# A helical minibinder against a SnoaL-like domain-containing protein

The starting design is an 87-residue minibinder that lays its first two helices against the target, a SnoaL-like domain-containing protein from Actinomycetes.

Target sequence: MSLAGARVRAVDDTLMARQTAHAYVDLLERRDWSGLAALLTDDVVYEMPQTRERIRGKDAFLRFNTEYPGDWHLRPRRVIADGRLAALVLDVRVGVEQQDACVWLEMSEHGLISKIIDYWPEPYDPPQGREHLVERW

Starting design: NKESFKRVQEQAWELYEAAMSELREQYLNDEDFTEEEYEELKEEAQSILYEIRITIEALEAAGGTDEQLAAVLEQLREALAAVAGKR

The predicted pose of the binder on its target:
């Protein structure tokens, strides 16, 4: 493969990663589990660094999502990709509560999601004493 | 069986990658092949692969036969050939 061909392939990977990232969020929101399964490698790893938890395998990950409690909803706010890596910022709603999530997706060389790193920070009260420096919403 | 479905998923990728490799070479070697045309055909091919992967997953869940899997691969081959034939 030529150098020019390698650069075109890298752009092709980026498009696939971006499209897959959007599909990932959409399929989760729709609870379309067979569609979601089609995006994942069999040995996908899902990590939640804030709780130090990890799930290994497609079936285990799908079960985690089917059993996840609450009236959760996801929308993409920003999706970027570079090669086989995608980063997402998600608007999250759980019942009446609005939250944010940051998700990293890694694609296999076959364009399937092989790793997911999910940061879903819990909101907390801002510290006292800086009210004059900020706007709060 | 699970081995048959894994083999079919690998074959689907191989068919897709062969088609994309040909499309890349056409794009790189033909001054009249615009970036916009290439992006459109690439998106079409990627969408075809995605739909075939969903079909294979659904067949696995339903206990699909080797004959059904072969038909899916033939469908993929024909759809990818149609994309390449636009150039």
């Amino acid at each position: 493969m030529s150098l020019a061909g390698a650069r075109v392939r890298a752009v092709d990977d980026t498009l696939m990663a971006r499209q897959t990232a959007h599909a990932y969020v959409d399929l989760l929101e729709r609870r379309d589990w067979s569609g979601l399964a089609a995006l994942l490698t069999d040995d996908v790893v899902y990590e939640m660094p804030q709780t130090r938890e990890r799930i290994r395998g497609k079936d285990a990950f799908l079960r985690f999502n089917t059993e996840y409690p609450g009236d959760w909803h996801l929308r993409p706010r920003r999706v970027i990709a570079d090669g086989r890596l995608a980063a997402l910022v998600l608007d999250v709603r759980v019942g009446v509560e609005q939250q944010d999530a940051c998700v990293w997706l890694e694609m296999s060389e076959h364009g399937l999601i092989s790793k997911i790193i999910d940061y879903w920070p819990e909101p907390y009260d801002p510290p006292q004493g800086r009210e004059h420096l900020v706007e709060r919403w | 069986n699970k081995e048959s479905f894994k083999r079919v998923q690998e074959q689907a990728w191989e068919l897709y990658e062969a088609a994309m490799s040909e499309l890349r070479e056409q794009y790189l070697n033909d001054e009249d092949f615009t970036e916009e045309e290439y992006e459109e055909l690439k998106e079409e091919a990627q969408s075809i692969l995605y739909e075939i992967r969903i079909t294979i997953e659904a067949l696995e869940a339903a206990g699909g036969t080797d004959e059904q899997l072969a038909a899916v691969l033939e469908q993929l081959r024909e759809a990818l050939a149609a994309v390449a034939g636009k150039r």

On binder helix 1, Trp13 and Tyr16 meet target Met16, while Glu17, Arg24, Tyr27 and Leu28 face the target stretch from Ala4 to Asp12. Binder helix 2 runs from Tyr38 and Lys42, beside target Asp12, to Ile54 and Glu57, beside target Ala38.

All structures and binding outcomes here are computed predictions, not measurements. Each trial is built on and compared with the baseline, the best design so far.

## Trial 1: Y38V

Binder Tyr38 rests against target Val8 and Asp12 and hydrogen-bonds to the aspartate. The modeled complex suggests that Y38V greatly loosens binding. The variant cannot be placed reliably, probably because valine lacks both the ring's reach and its hydroxyl.

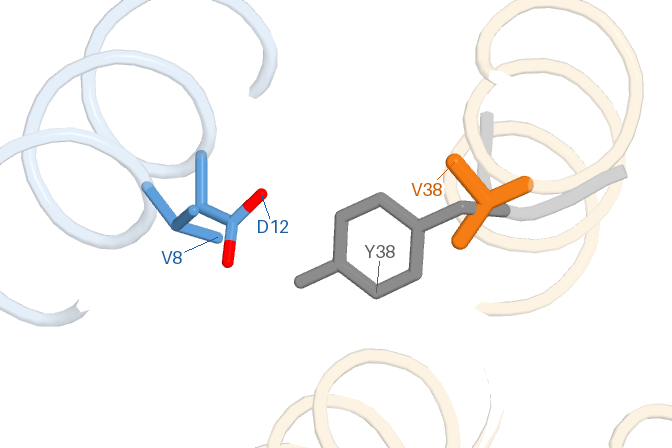
Y38V beside target Val8 and Asp12, with the old side chain gray, the new one orange and target residues blue. Dashes in these pictures mark polar contacts in a single prediction; a bond that most other predictions lack is treated as absent in the text.

## Trial 2: E17F

Binder Glu17 forms a salt bridge with target Arg9. E17F produces much looser predicted binding. No dependable complex emerges; phenylalanine cannot pair with the arginine's charge, which may matter in this arrangement.

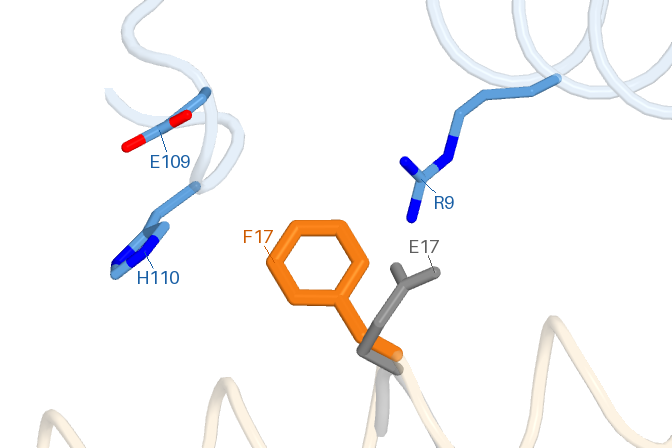
E17F overlaid on the baseline pose, with target Arg9, Glu109 and His110.

## Trial 3: K6L

Binder Lys6, early in helix 1, only grazes target Asp42. K6L makes predicted binding weaker. Leucine grazes the same residue, so the contacts do not explain the drop, though a longer-range charge attraction may be lost.

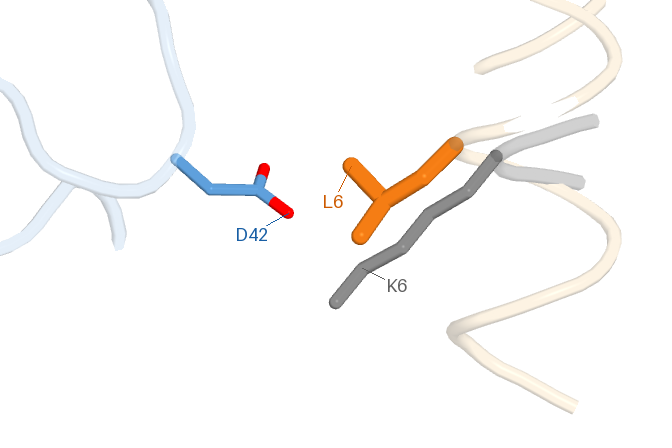
K6L beside target Asp42.

## Trial 4: Y27R

Binder Tyr27 lies against target Val8. Y27R is predicted to reduce affinity sharply. The binder's placement becomes uncertain, plausibly because a flexible, charged side chain covers valine less well than an aromatic ring does.

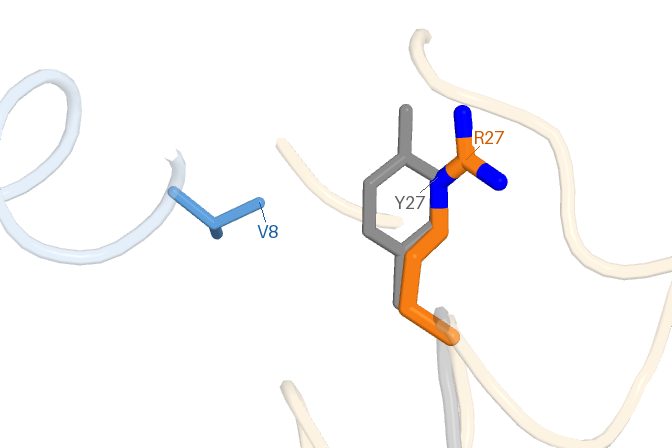
Y27R overlaid on the baseline pose, with target Val8.

## Trial 5: E17N

Binder Glu17, the partner of target Arg9, now becomes asparagine. With E17N, the binder is expected to bind far worse, and its position is unresolved. Polar and aromatic replacements both fare badly, suggesting that the starting design depends on glutamate's charge or shape.

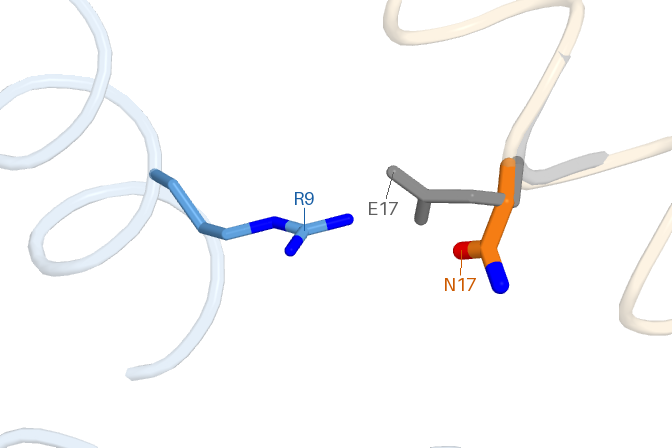
E17N overlaid on the baseline pose, with target Arg9.

## Trial 6: W13R

Binder Trp13 sits against target Met16 and the loop residues Glu109 and His110. Modeling suggests that W13R loosens binding greatly, leaving no reliable arrangement. Any attraction to target Glu109 apparently cannot replace the broad indole ring.

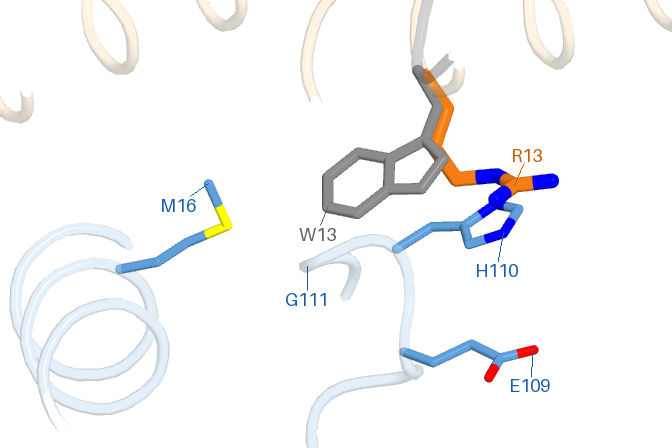
W13R overlaid on the baseline pose, with target Met16, Glu109, His110 and Gly111.

## Trial 7: K6R+W13R+Q46I

Binder Lys6 lies near target Asp42, Trp13 meets target Met16, Glu109 and His110, and Gln46 touches target Leu15 and Met16. K6R+W13R+Q46I produces far looser predicted binding, with no trustworthy pose. W13R is damaging enough alone to account for this, so the other mutations cannot be judged.

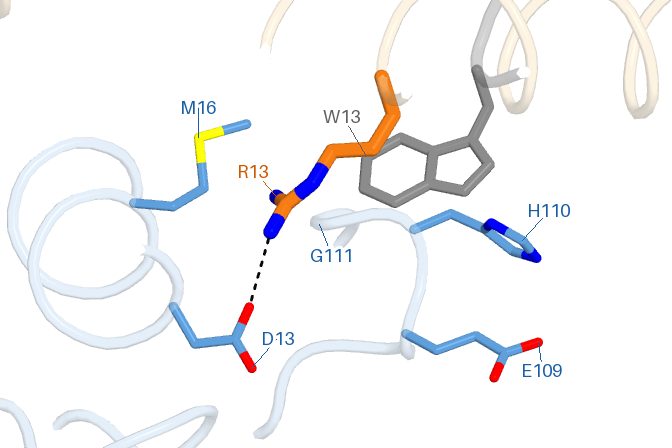
W13R with target Asp13, Met16, Glu109, His110 and Gly111.

## Trial 8: W13L

Leucine now replaces binder Trp13 beside target Met16 and the His110 loop. W13L makes computed binding much weaker. The pose is unresolved, suggesting that hydrophobicity alone is insufficient and that tryptophan's size and flat shape matter.

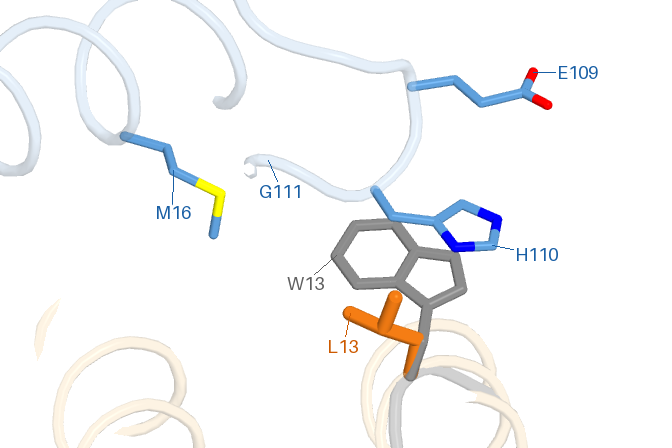
W13L overlaid on the baseline pose, with target Met16, Glu109, His110 and Gly111.

## Trial 9: Y50L

Binder Tyr50, on helix 2, leans on target Leu39. Y50L is predicted to enhance affinity and enters the baseline. Leucine only brushes target Ala23 and Leu39. Elsewhere, binder Gln46 gains a hydrogen bond to the target's Met16 backbone, and binder Arg24 stops packing against target Arg9. The smaller side chain may let the helix settle more comfortably.

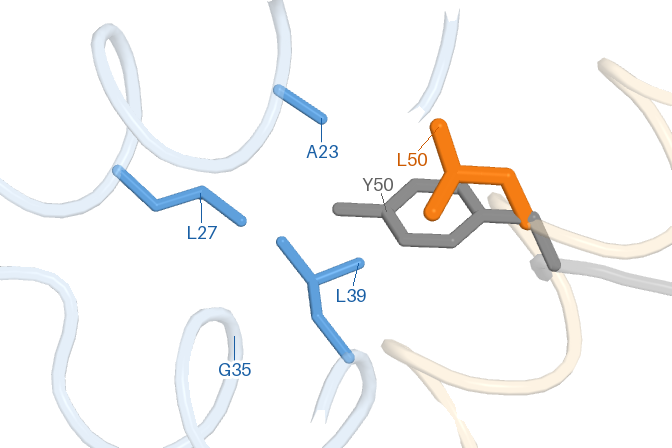
Y50L with target Ala23, Leu27, Gly35 and Leu39.

## Trial 10: R53L

Binder Arg53 hydrogen-bonds to the backbone of target His110 and lies along target Leu112. With R53L, the binder is expected to bind far worse. Leucine just skims target Ala38 and Leu112, and binder Arg24 loses its salt bridge to target Asp12. Arginine's long, hydrogen-bonding side chain probably anchors helix 2 to the target loop.

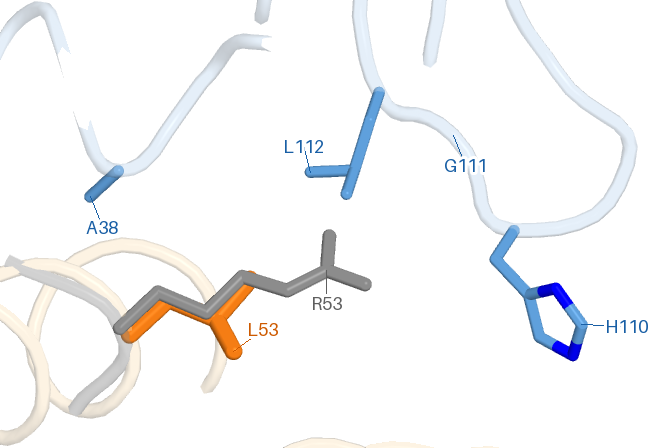
R53L with target Ala38, His110, Gly111 and Leu112.

## Trial 11: W13Y+Y38V+R53S

Binder Trp13 contacts target Met16 and His110, while binder Tyr38 and Arg53 hydrogen-bond to target Asp12 and His110, respectively. Modeling suggests that W13Y+Y38V+R53S loosens binding severely. No credible pose remains. Y38V may suffice to explain this, so tyrosine at position 13 gets no independent test.

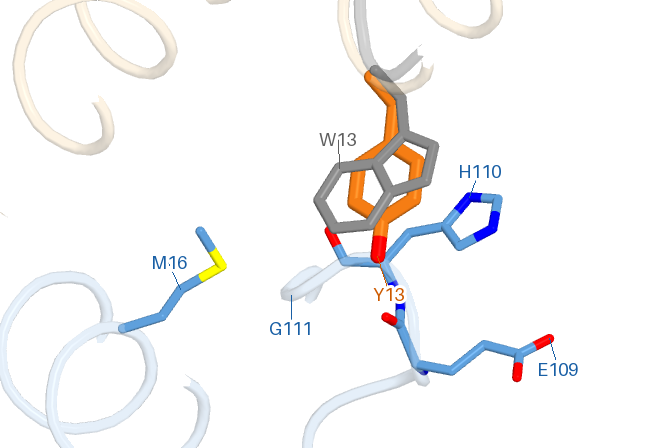
W13Y overlaid on the baseline pose, with target Met16, Glu109, His110 and Gly111.

## Trial 12: M20L+Q46I+R53L

Binder Met20 grazes target Asp12, Gln46 sits against target Leu15 and Met16, and Arg53 holds the target's His110 backbone. M20L+Q46I+R53L produces much looser predicted binding, and the placement is uncertain. Losing the arginine is a likely cause, given its effect alone.

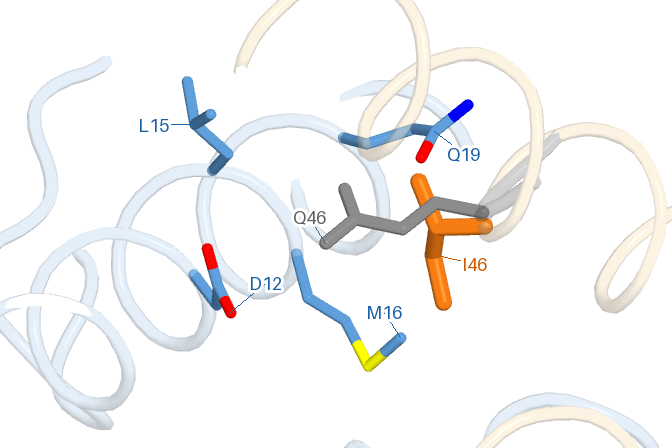
Q46I overlaid on the baseline pose, with target Asp12, Leu15, Met16 and Gln19.

## Trial 13: Q46I

Binder Gln46 touches target Leu15 and Met16 and hydrogen-bonds to the target backbone at Asp12 and Met16. Q46I alone makes predicted binding much stronger and joins Y50L in the baseline.

Isoleucine nestles against target Leu15, Met16 and Gln19, a largely nonpolar patch that seems to reward hydrophobic packing over hydrogen bonds. Binder Trp13 and Tyr16 now reach target Val11, and binder Glu17 loses its bridge to target Arg9, so that pairing is dispensable here. Both earlier combinations containing Q46I masked its potential.

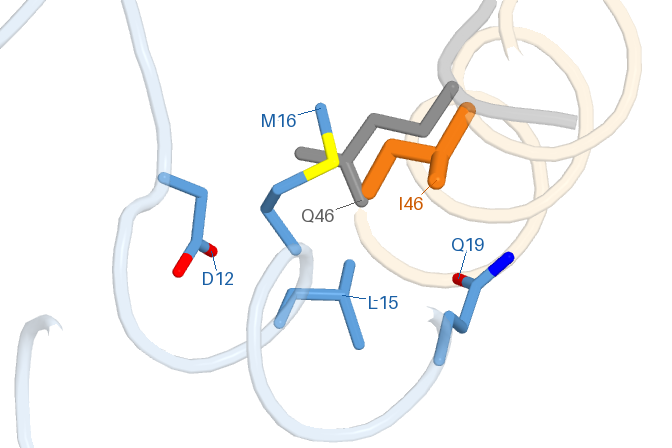
Q46I with target Asp12, Leu15, Met16 and Gln19.

## Trial 14: E17V+E43A+I54W

Binder Glu17 now skims target Ala10 and Val11, Glu43 meets target Leu15 and Gln19, and Ile54 fits against target Gly35 and Ala38. E17V+E43A+I54W is predicted to reduce affinity greatly, with no dependable pose. Tryptophan might crowd the target helix, but the three effects cannot be separated.

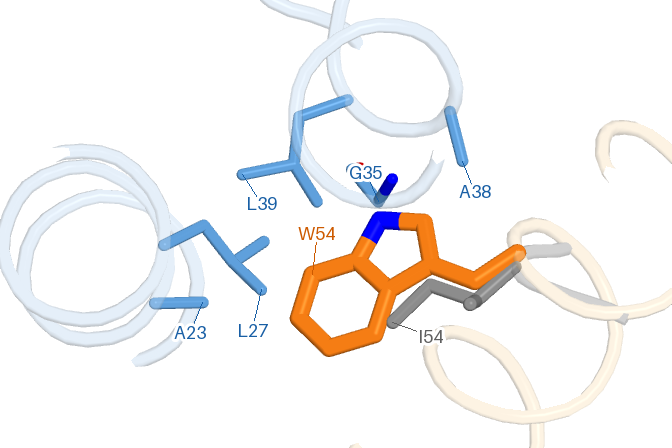
I54W overlaid on the baseline pose, with target Ala23, Leu27, Gly35, Ala38 and Leu39.

## Trial 15: M20L

Binder Met20 rests on target Ala10. With M20L, the binder is expected to bind about equally well, and the baseline stays. Leucine keeps the contact, suggesting that either nonpolar side chain serves.

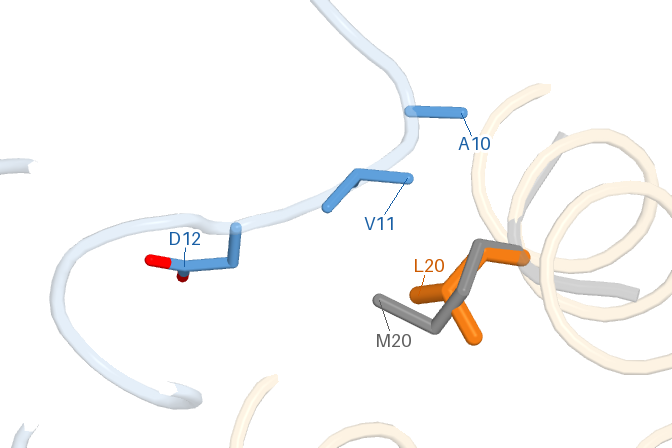
M20L with target Ala10, Val11 and Asp12.

## Trial 16: R53L

With Ile46 in place, binder Arg53 still engages target His110 and Leu112. The modeled complex suggests that R53L loosens binding greatly. Leucine makes only glancing contact with target Ala38, so better packing at position 46 apparently cannot replace the link to the loop.

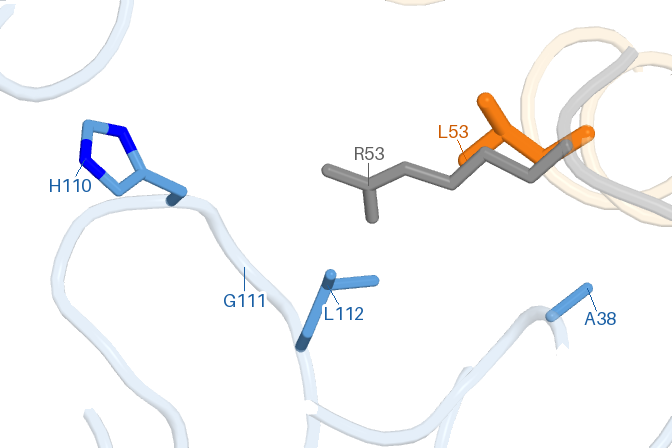
R53L with target Ala38, His110, Gly111 and Leu112.

## Trial 17: M20L+K42V+E57G

Binder Met20 touches target Ala10. Binder Lys42 pairs with target Asp12 and contacts Leu15, while binder Glu57 pairs with target Lys58 and contacts Ala37 and Ala38. M20L+K42V+E57G produces tighter predicted binding, and all three enter the baseline.

Binder Val42 keeps contact with target Leu15, Leu20 grazes target Asp12, and Gly57 skims target Ser34 and Ala38. Both old salt bridges vanish, but binder Arg24 now pairs with target Asp12 and binder Tyr27 regains target Val8. Since M20L alone is neutral, the gain may come from K42V, E57G or the combination.

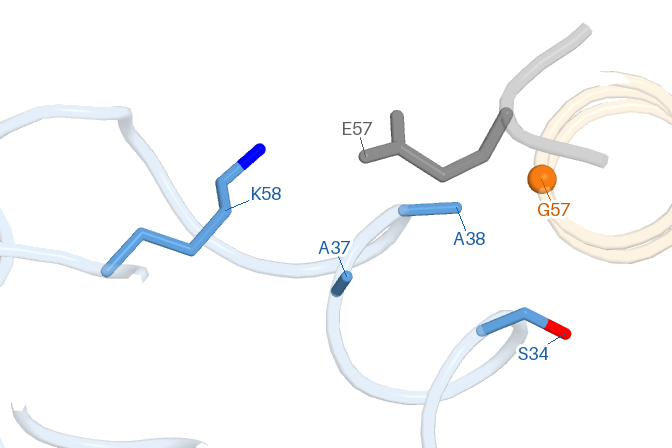
E57G with target Ser34, Ala37, Ala38 and Lys58.

## Trial 18: E43K

Binder Glu43 touches target Leu15, pairs with target Arg18 and has a backbone hydrogen bond to target Gln19. E43K leaves predicted binding essentially unchanged and is not kept. Lysine retains the Leu15 contact and backbone bond and also lies against Gln19, suggesting that charge matters little here.

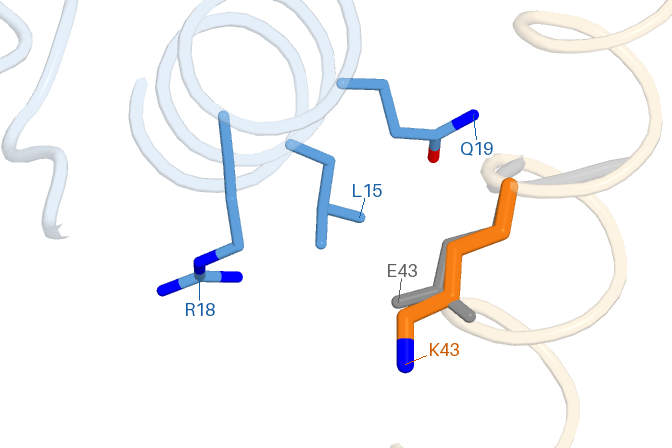
E43K with target Leu15, Arg18 and Gln19.

## Trial 19: Q9R+E74A+L76A

Binder Gln9 brushes target Ala38, while Glu74 and Leu76, on binder helix 3, make no lasting target contact. Q9R+E74A+L76A is predicted to roughly preserve affinity, and the baseline stays. None of the new residues engages the target steadily, which probably explains the result.

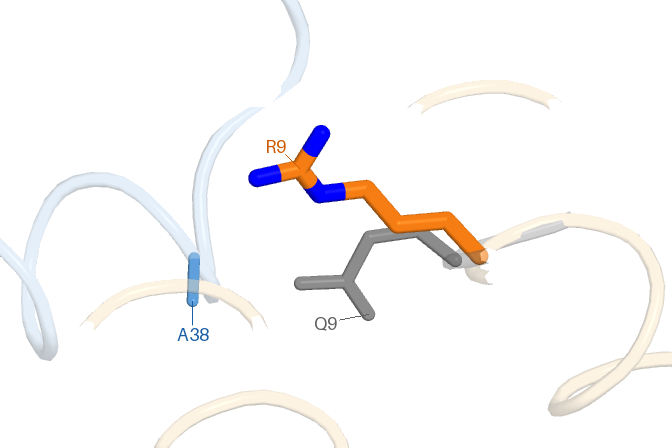
Q9R with target Ala38.

## The final design: M20L+K42V+Q46I+Y50L+E57G

The best design comes from trial 17 and is predicted to bind far better than the start, with a confidently modeled interface.

Final sequence: NKESFKRVQEQAWELYEAALSELREQYLNDEDFTEEEYEELVEEAISILLEIRITIGALEAAGGTDEQLAAVLEQLREALAAVAGKR

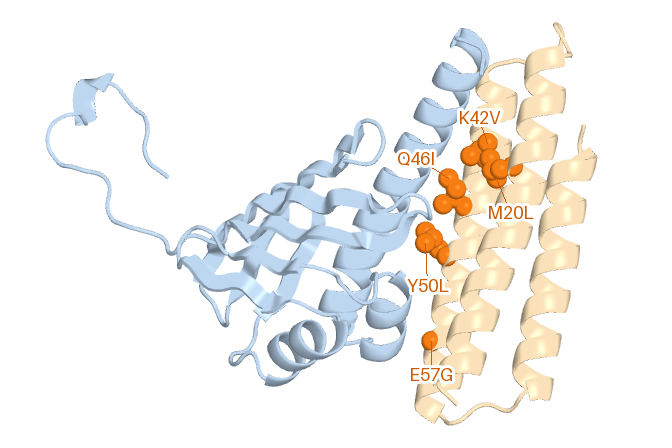
The final complex, with the target pale blue, the binder pale orange and side chains that differ from the start as orange spheres.

## What this target wants from a binder

The predictions favor compact hydrophobic side chains along binder helix 2: above all isoleucine at 46, against target Leu15, Met16 and Gln19, and leucine over tyrosine at 50. Valine at 42 fits this pattern, though it is tested only in combination.

They also favor keeping large binder side chains around that patch: Trp13 against target His110, Tyr27 over target Val8, Tyr38 hydrogen-bonded to target Asp12, and Arg53 reaching the target's His110 backbone. Lysine is preferred to leucine at binder position 6, near target Asp42. Binder positions 9, 20, 43, 74 and 76 tolerate the mutations tried.

The predictions argue against shrinking binder Trp13, Tyr38 or Arg53, or putting arginine at 13 or 27. Binder Glu17 is also best kept, since every variant replacing it fares badly, although its salt bridge does not persist.